The starting design was an antibody Fv directed at a carrier domain-containing protein from Hyphomicrobiales. All structures were predicted, and every statement about binding rests on computational assessment of those models, not on measurement.

Target sequence: MSRSEEILWEVRAVVVDTLGIDQDACPPNPSTRLFGSLPELDSFGVVELAGAIERRFGIQLEDDDFTTETFDTLGNLADVIDAKRH

Starting design: VH: QVQLQQPGAELVKPGASVKLSCKASGYTFTYHDMHWVKQRPGRGLEWIGRIFPGLSDAAYNEKFKSKATLQVDKPSSTAYMQLSSLTSEDSAVYYCARDNNNRRLRIDYWGQGTTLTVSS VL: QAVVTQESALTTSPGETVTLTCRSSTGAVTDGHYPNWVQEKPDHLFTGLIGGTSNRIPGVPARFSGSLIGDKAALTITGGQTEDEAIYFCALRYGEIVVFGGGTKLTVL

Backbone model:
């Protein structure tokens, strides 16, 4: 499994666990839709997810990372996380 | 300490537009929904809408969808409400108010309000 | 749109307990409406008191409590004080929209 595939699966696990949703609601694909598609990912859910991501990956999400693009798909979110790690 | 700073007054002419500001401090601006509320004497409070500054995601009272547009500027921690095609019915005090939960509606801190007067 | 109804005015005395109510035109008020209570004092000074039915906002005096009573949300002021003279608004959430009640003017004599 490539490093990109590993971070995708890790990010998907954080999403599923944080939102308390069925694993099938968030398939481990880069195209999996997030904000606007998952009812549990409301403005409260986005804040909870951001905190969980910061703790899990040891990163800090900045205001510029909070965009509709970042939270559009699992792949986009994983890409932002991977970039913040190095 | 949480503060929401609004200008005290705005005077505008009918037919114009105005952009009311609400500068937030003392908390993480992008994490908290900001509500906007209209108050006219004898008419109580009317909820206009809210915006989630993190993603600029807004929801509106149907009555205000063609009147109000909610926006944010993240670098300045400032929320804005633009009111268009002003009439005397828009003369009111307008408040911004913070939600400390977002999902469960928990309005805690309020700005002091901007008194908007629409007059020829 | 739903209509949220409150008593127009109530009078109490220092040390007494008073209960304000909040009714929805759509039926019984539930925790899923996330009842909020807000206090307005002179010069447009608004302060949140209660959210999510009963959750007191930090710094709000313990004499303020929120609950559901019958089909209504309720704000109870136990041992009211003269500084509690104010207008009290409730707000209920319906999906993504919020509706305020007309407000209750509480007089403390």

Residues are numbered sequentially along each chain, without an antibody numbering scheme, and antibody residues are identified as heavy or light.

The heavy chain supplied the starting interface. In CDR-H1, heavy Tyr31 rested against target Val47 and Phe66, while heavy Asp33 hydrogen-bonded to target Ser43. In CDR-H2, heavy Phe52 covered the target's helical Ser43, Val46 and Val47. Heavy Leu55 lay among target Phe35, Val46, Phe66, Thr67 and Phe71, with heavy Asp57 also against Phe35. Framework heavy Lys74 hydrogen-bonded to the target backbone at Asp63 and Phe66. In CDR-H3, heavy Asn101, Asn102 and Arg103 gathered around target Phe44 and its neighbours.

## Step 1: heavy S56R and N102Q

Together, S56R and N102Q were predicted to be tolerated, leaving binding about the same. Heavy Ser56 had no stable contact, and arginine only grazed target Asp63. Heavy Gln102 lost the asparagine's hydrogen bond to target Ser43 and its packing on Ser43 and Phe44. Heavy Lys74 gained packing on Asp63, but heavy Arg103 lost its bonds to target Glu40 and Asp42. The starting sequence remained the working design.

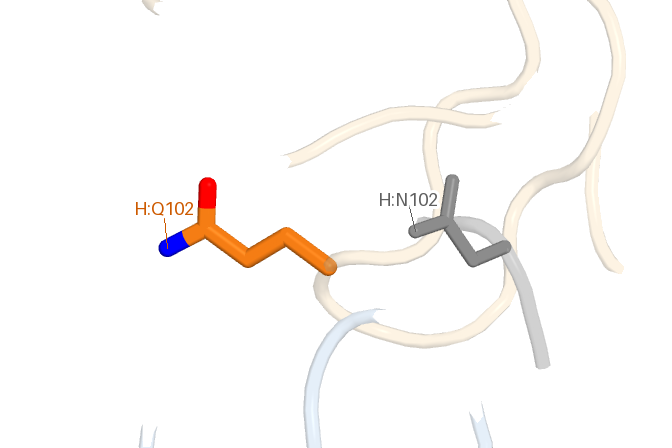
Heavy N102Q, with the old binder laid onto the new pose and no target residue near enough to draw; close-ups show old side chains in gray, new ones in orange and target residues in blue. These views use one predicted model apiece and draw its polar contacts as dashes; the text goes by what most predictions agree on, which may be fewer bonds.

## Step 2: heavy Y31I, N101D and N102V

The variant with Y31I, N101D and N102V was expected to be a weaker binder and was dropped. It could not be placed reliably on the target. Possible costs included removing the heavy Tyr31 ring from target Val47 and Phe66, putting a charge beside target Phe44, and introducing a valine unable to hydrogen-bond to target Ser43.

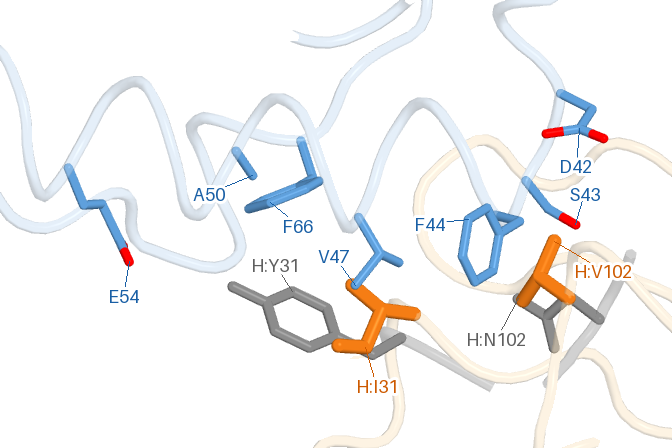
Heavy N102V and Y31I, laid onto the earlier pose near target Ser43, Phe44, Val47 and Phe66.

## Step 3: heavy G54L and S56R

Combining G54L with S56R was predicted to improve binding, and both entered the working design. Heavy Gly54 had only skimmed target Phe66 and Thr67, whereas leucine packed against the Phe66 ring, plausibly burying more nonpolar surface. Heavy Arg56 formed a salt bridge to target Asp63 that serine could not offer, and heavy Lys74 joined it. Since S56R had brought no net gain in step 1, the leucine may have mattered, although neither mutation was tested alone.

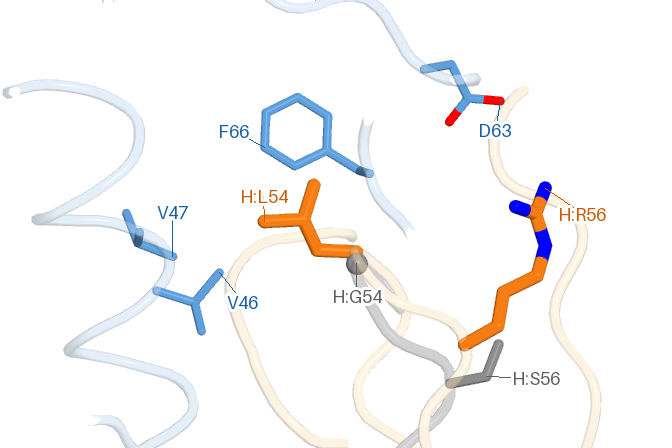
Heavy G54L and S56R with target Val46, Val47, Asp63 and Phe66.

## Step 4: heavy N102S, R103G and R104K

With N102S, R103G and R104K, the antibody was predicted to bind much more tightly, and all three were carried forward. In the working design, heavy Asn102 had packed on target Ser43 and heavy Arg103 on target Asp42; their smaller replacements made no lasting contact. Heavy Lys104 kept the arginine's salt bridge to Asp42 and added packing against it. A less crowded CDR-H3 may have let the lysine settle closer, but the contacts alone did not explain so large a gain.

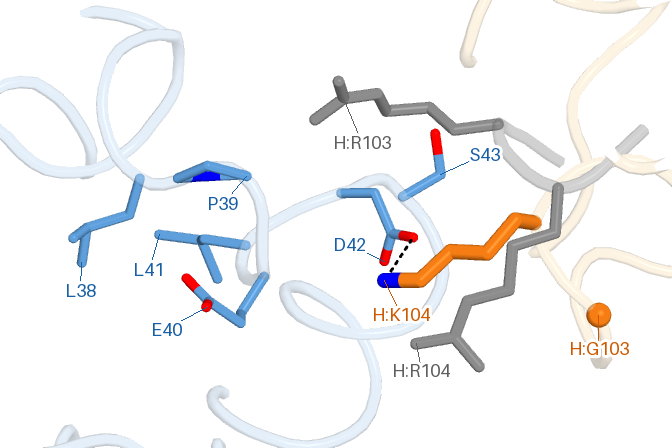
Heavy R104K and R103G beside target Pro39, Glu40, Asp42 and Ser43.

## Step 5: heavy Y31W and R50K

Y31W and R50K were predicted to be very damaging and were not kept. Heavy Trp31 extended the tyrosine's contact with target Val47 to Ala50 and Phe66, while neither residue at heavy position 50 engaged the target steadily. Light Arg93 gained a salt bridge to target Asp42. However, heavy Leu55 lost target Phe71, heavy Asp57 lost target Thr68, and the heavy Lys74 salt bridge broke, suggesting that the new contacts came at the expense of CDR-H2 seating.

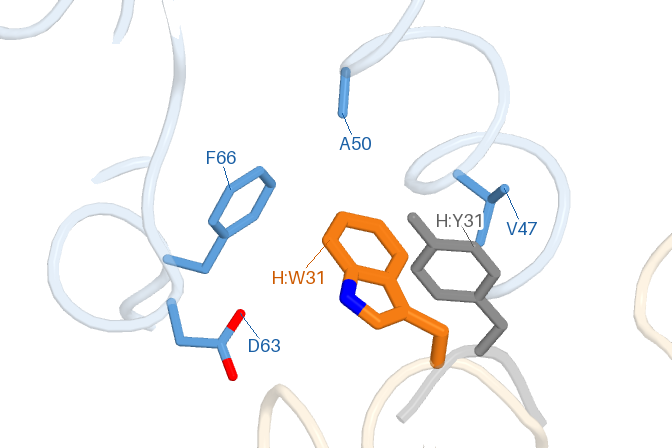
Heavy Y31W with target Val47, Ala50, Asp63 and Phe66.

## Step 6: heavy Y31G and N101F

A large loss of binding was predicted for Y31G with N101F, so the working design stood. Glycine at heavy position 31 kept only a trace of the tyrosine's contact with target Val47. Heavy Phe101 packed on target Phe44, which the asparagine had merely brushed, but heavy Lys104 no longer packed on target Asp42. The aromatic contact apparently did not offset these losses.

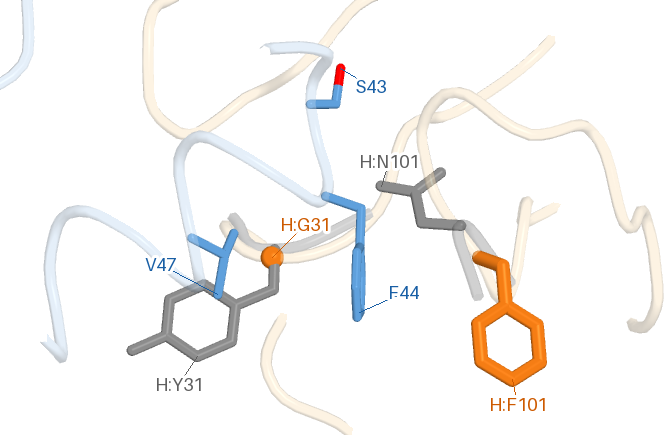
Heavy N101F and Y31G near target Ser43, Phe44 and Val47.

## Step 7: heavy F52Y and L54V

The pair F52Y and L54V was predicted to impair binding severely and was discarded. No dependable pose emerged. Tyrosine would add a hydroxyl where heavy Phe52 fitted against target Ser43, Val46 and Val47, and the shorter valine might not reach target Phe66 as heavy Leu54 had.

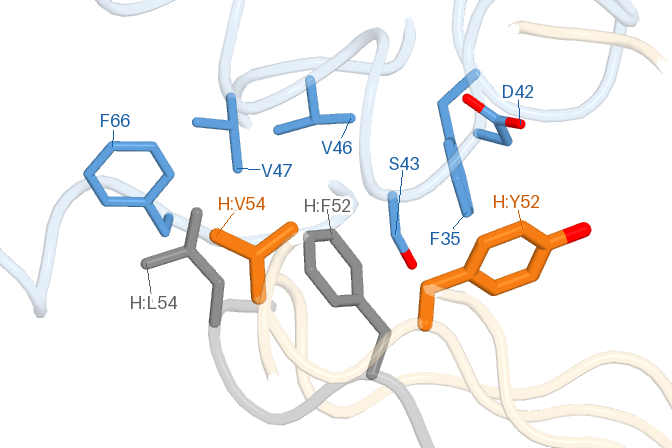
Heavy F52Y and L54V with target Ser43, Val46, Val47 and Phe66.

## Step 8: heavy Y31I and L54Y

Y31I with L54Y gave a variant expected to be a far weaker binder, which was set aside. Its position on the target was uncertain. The mutations altered the heavy residues resting on target Val47 and Phe66, and a rigid tyrosine ring may have fitted poorly in the space leucine occupied.

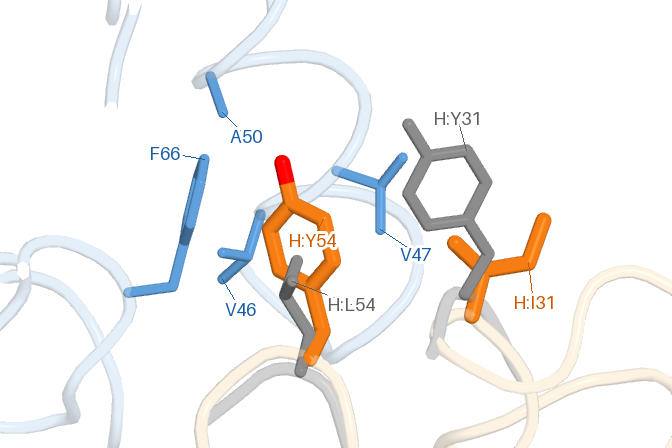
Heavy L54Y and Y31I with target Val46, Val47, Ala50 and Phe66.

## Step 9: heavy D33S and R56K

D33S and R56K were predicted to be highly harmful, and neither was retained. The complex could not be modelled with confidence. Serine is shorter than heavy Asp33 and uncharged, so it may have failed to keep the hydrogen bond to target Ser43. R56K preserved the charge of a residue that only grazed target Asp63 in this comparison, making D33S the likelier, though unproven, cause.

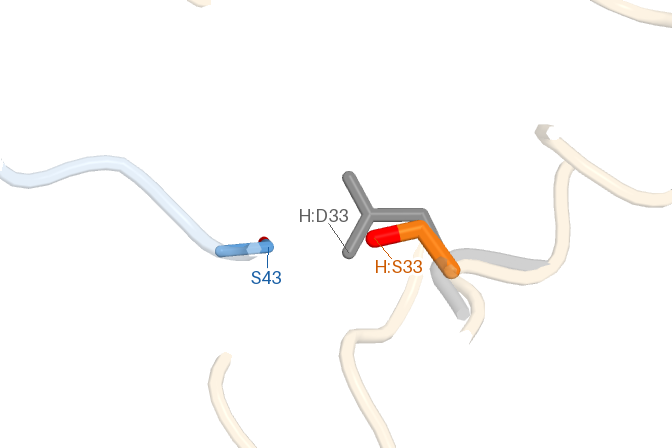
Heavy D33S, laid onto the earlier pose beside target Ser43.

## Step 10: heavy F52L, L54R and D57L

The triple mutant F52L, L54R and D57L was predicted to bind far more weakly and was rejected. Without a trustworthy pose, only the former contacts offered clues. The mutations removed an aromatic ring from the target's Ser43 to Val47 helix, put a charge where leucine had met target Phe66, and replaced the aspartate lying against target Phe35 and Thr68.

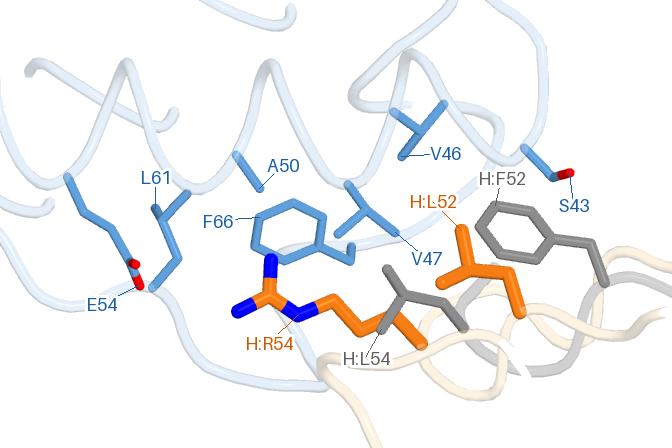
Heavy F52L and L54R with target Ser43, Val46, Val47 and Phe66.

## Step 11: heavy L54W and S102L

Introducing L54W and S102L was predicted to impair binding greatly, leaving the working design unchanged. The variant had no well-defined placement. Tryptophan may have been too bulky for the leucine's site on target Phe66, and S102L made a polar position with no steady target contact hydrophobic.

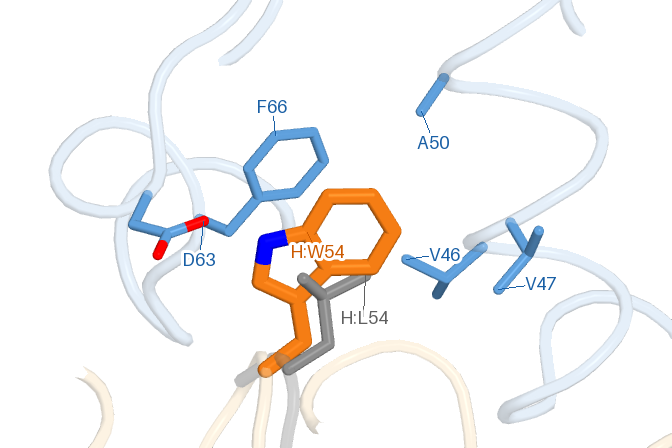
Heavy L54W with target Val46, Val47, Asp63 and Phe66.

## Step 12: heavy R56S and R106Y

The variant carrying R56S and R106Y was expected to be a much weaker binder and went no further. Heavy Ser56 lost the arginine's light touch on target Asp63, and heavy position 106 made no stable contact either way. Heavy Ser102 gained packing on target Ser43, but heavy Lys74 lost its Asp63 salt bridge and heavy Lys104 its packing on target Asp42. Removing two positive charges may also have reduced attraction to this acidic target.

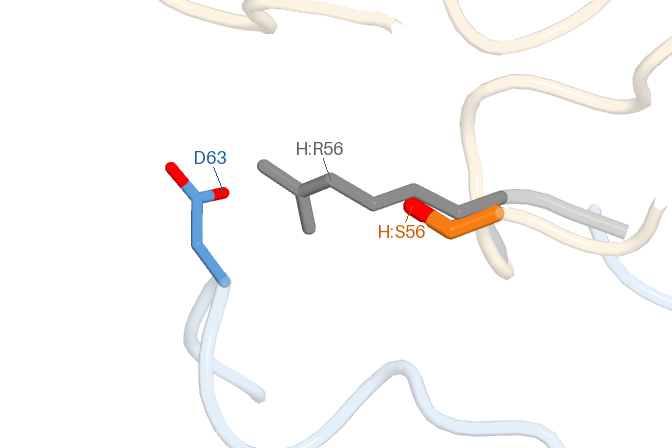
Heavy R56S beside target Asp63.

## Step 13: heavy D33A and L54I

D33A together with L54I was predicted to be severely damaging and was not adopted. No convincing pose was obtained. Alanine could not supply the heavy Asp33 hydrogen bond to target Ser43, echoing step 9. Isoleucine branches closer to the backbone than leucine and may also have met target Phe66 less well.

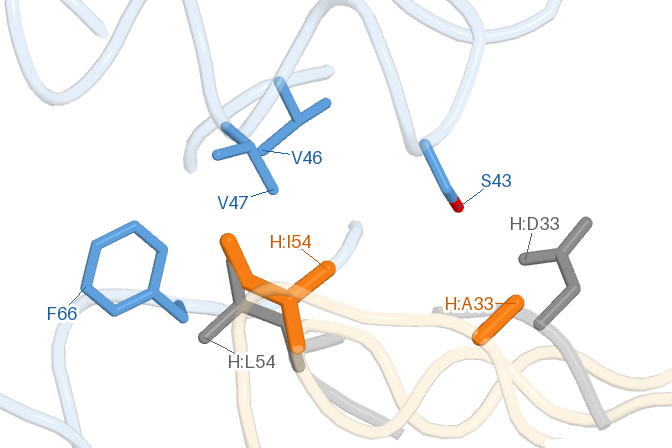
Heavy L54I and D33A with target Ser43, Val46, Val47 and Phe66.

## Step 14: heavy Y31D and S102Q

Y31D and S102Q were predicted to be advantageous, and both joined the working design. Heavy Asp31 packed on target Val47 as the tyrosine had, showing that this contact did not require a ring. Heavy Gln102, like the serine, had no persistent partner. These contacts did not account for the gain.

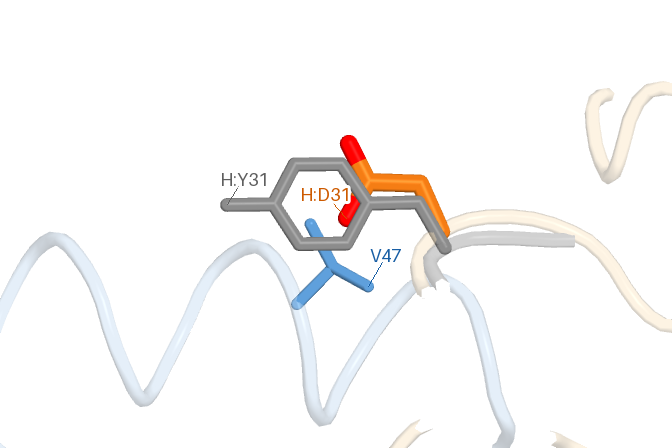
Heavy Y31D beside target Val47.

## Step 15: heavy L54W and D57W

With L54W and D57W, the antibody was predicted to bind much more weakly, and the working design was kept. The pose was unreliable. Two large indole rings replaced heavy Leu54, against target Phe66, and heavy Asp57, against target Phe35 and Thr68, possibly overfilling the space around CDR-H2.

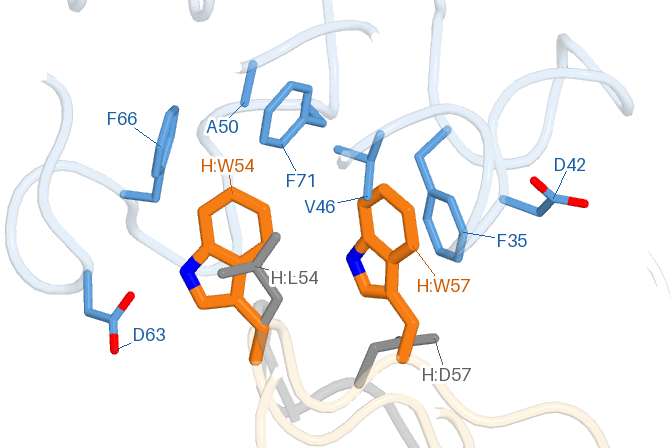
Heavy L54W and D57W with target Phe35, Val46, Phe66 and Phe71.

## The final design and the target's preferences

The best design came from step 14 and differed from the start by heavy Y31D, G54L, S56R, N102Q, R103G and R104K. It was predicted to bind far more tightly than the starting design, with a confidently modelled interface.

Final design: VH: QVQLQQPGAELVKPGASVKLSCKASGYTFTDHDMHWVKQRPGRGLEWIGRIFPLLRDAAYNEKFKSKATLQVDKPSSTAYMQLSSLTSEDSAVYYCARDNNQGKLRIDYWGQGTTLTVSS VL: QAVVTQESALTTSPGETVTLTCRSSTGAVTDGHYPNWVQEKPDHLFTGLIGGTSNRIPGVPARFSGSLIGDKAALTITGGQTEDEAIYFCALRYGEIVVFGGGTKLTVL

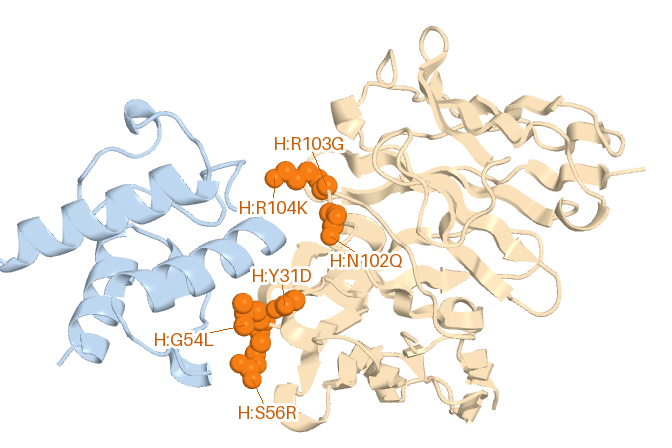
The final complex, with the target in pale blue, the binder in pale orange and side chains that differ from the start as orange spheres.

Because mutations were always combined, preferences at individual positions remained inferences. The predictions favored a closely fitted hydrophobic CDR-H2: heavy Phe52 over target Ser43, Val46 and Val47, heavy Leu54 on target Phe66, and heavy Leu55 in the patch spanning target Phe35, Val46, Phe66 and Phe71. Heavy Asp57 bordered this core at target Phe35 and Thr68.

Around it, the models favored heavy Asp33 hydrogen-bonding to target Ser43, and positive side chains facing two target aspartates. Heavy Arg56 and Lys74 paired with Asp63, while heavy Lys104, next to a glycine, paired with Asp42 and hydrogen-bonded to the target Pro39 backbone. Heavy Asp31 sufficed against target Val47, as did heavy Asn101 against target Phe44.

The predictions disfavored every variant that replaced heavy Asp33, Phe52, Leu54 or Asp57, even conservatively, as well as those with a hydrophobic residue at heavy position 102. Variants adding aromatic bulk at heavy position 31 or 101 also fared poorly, gaining local contacts while losing others across the interface.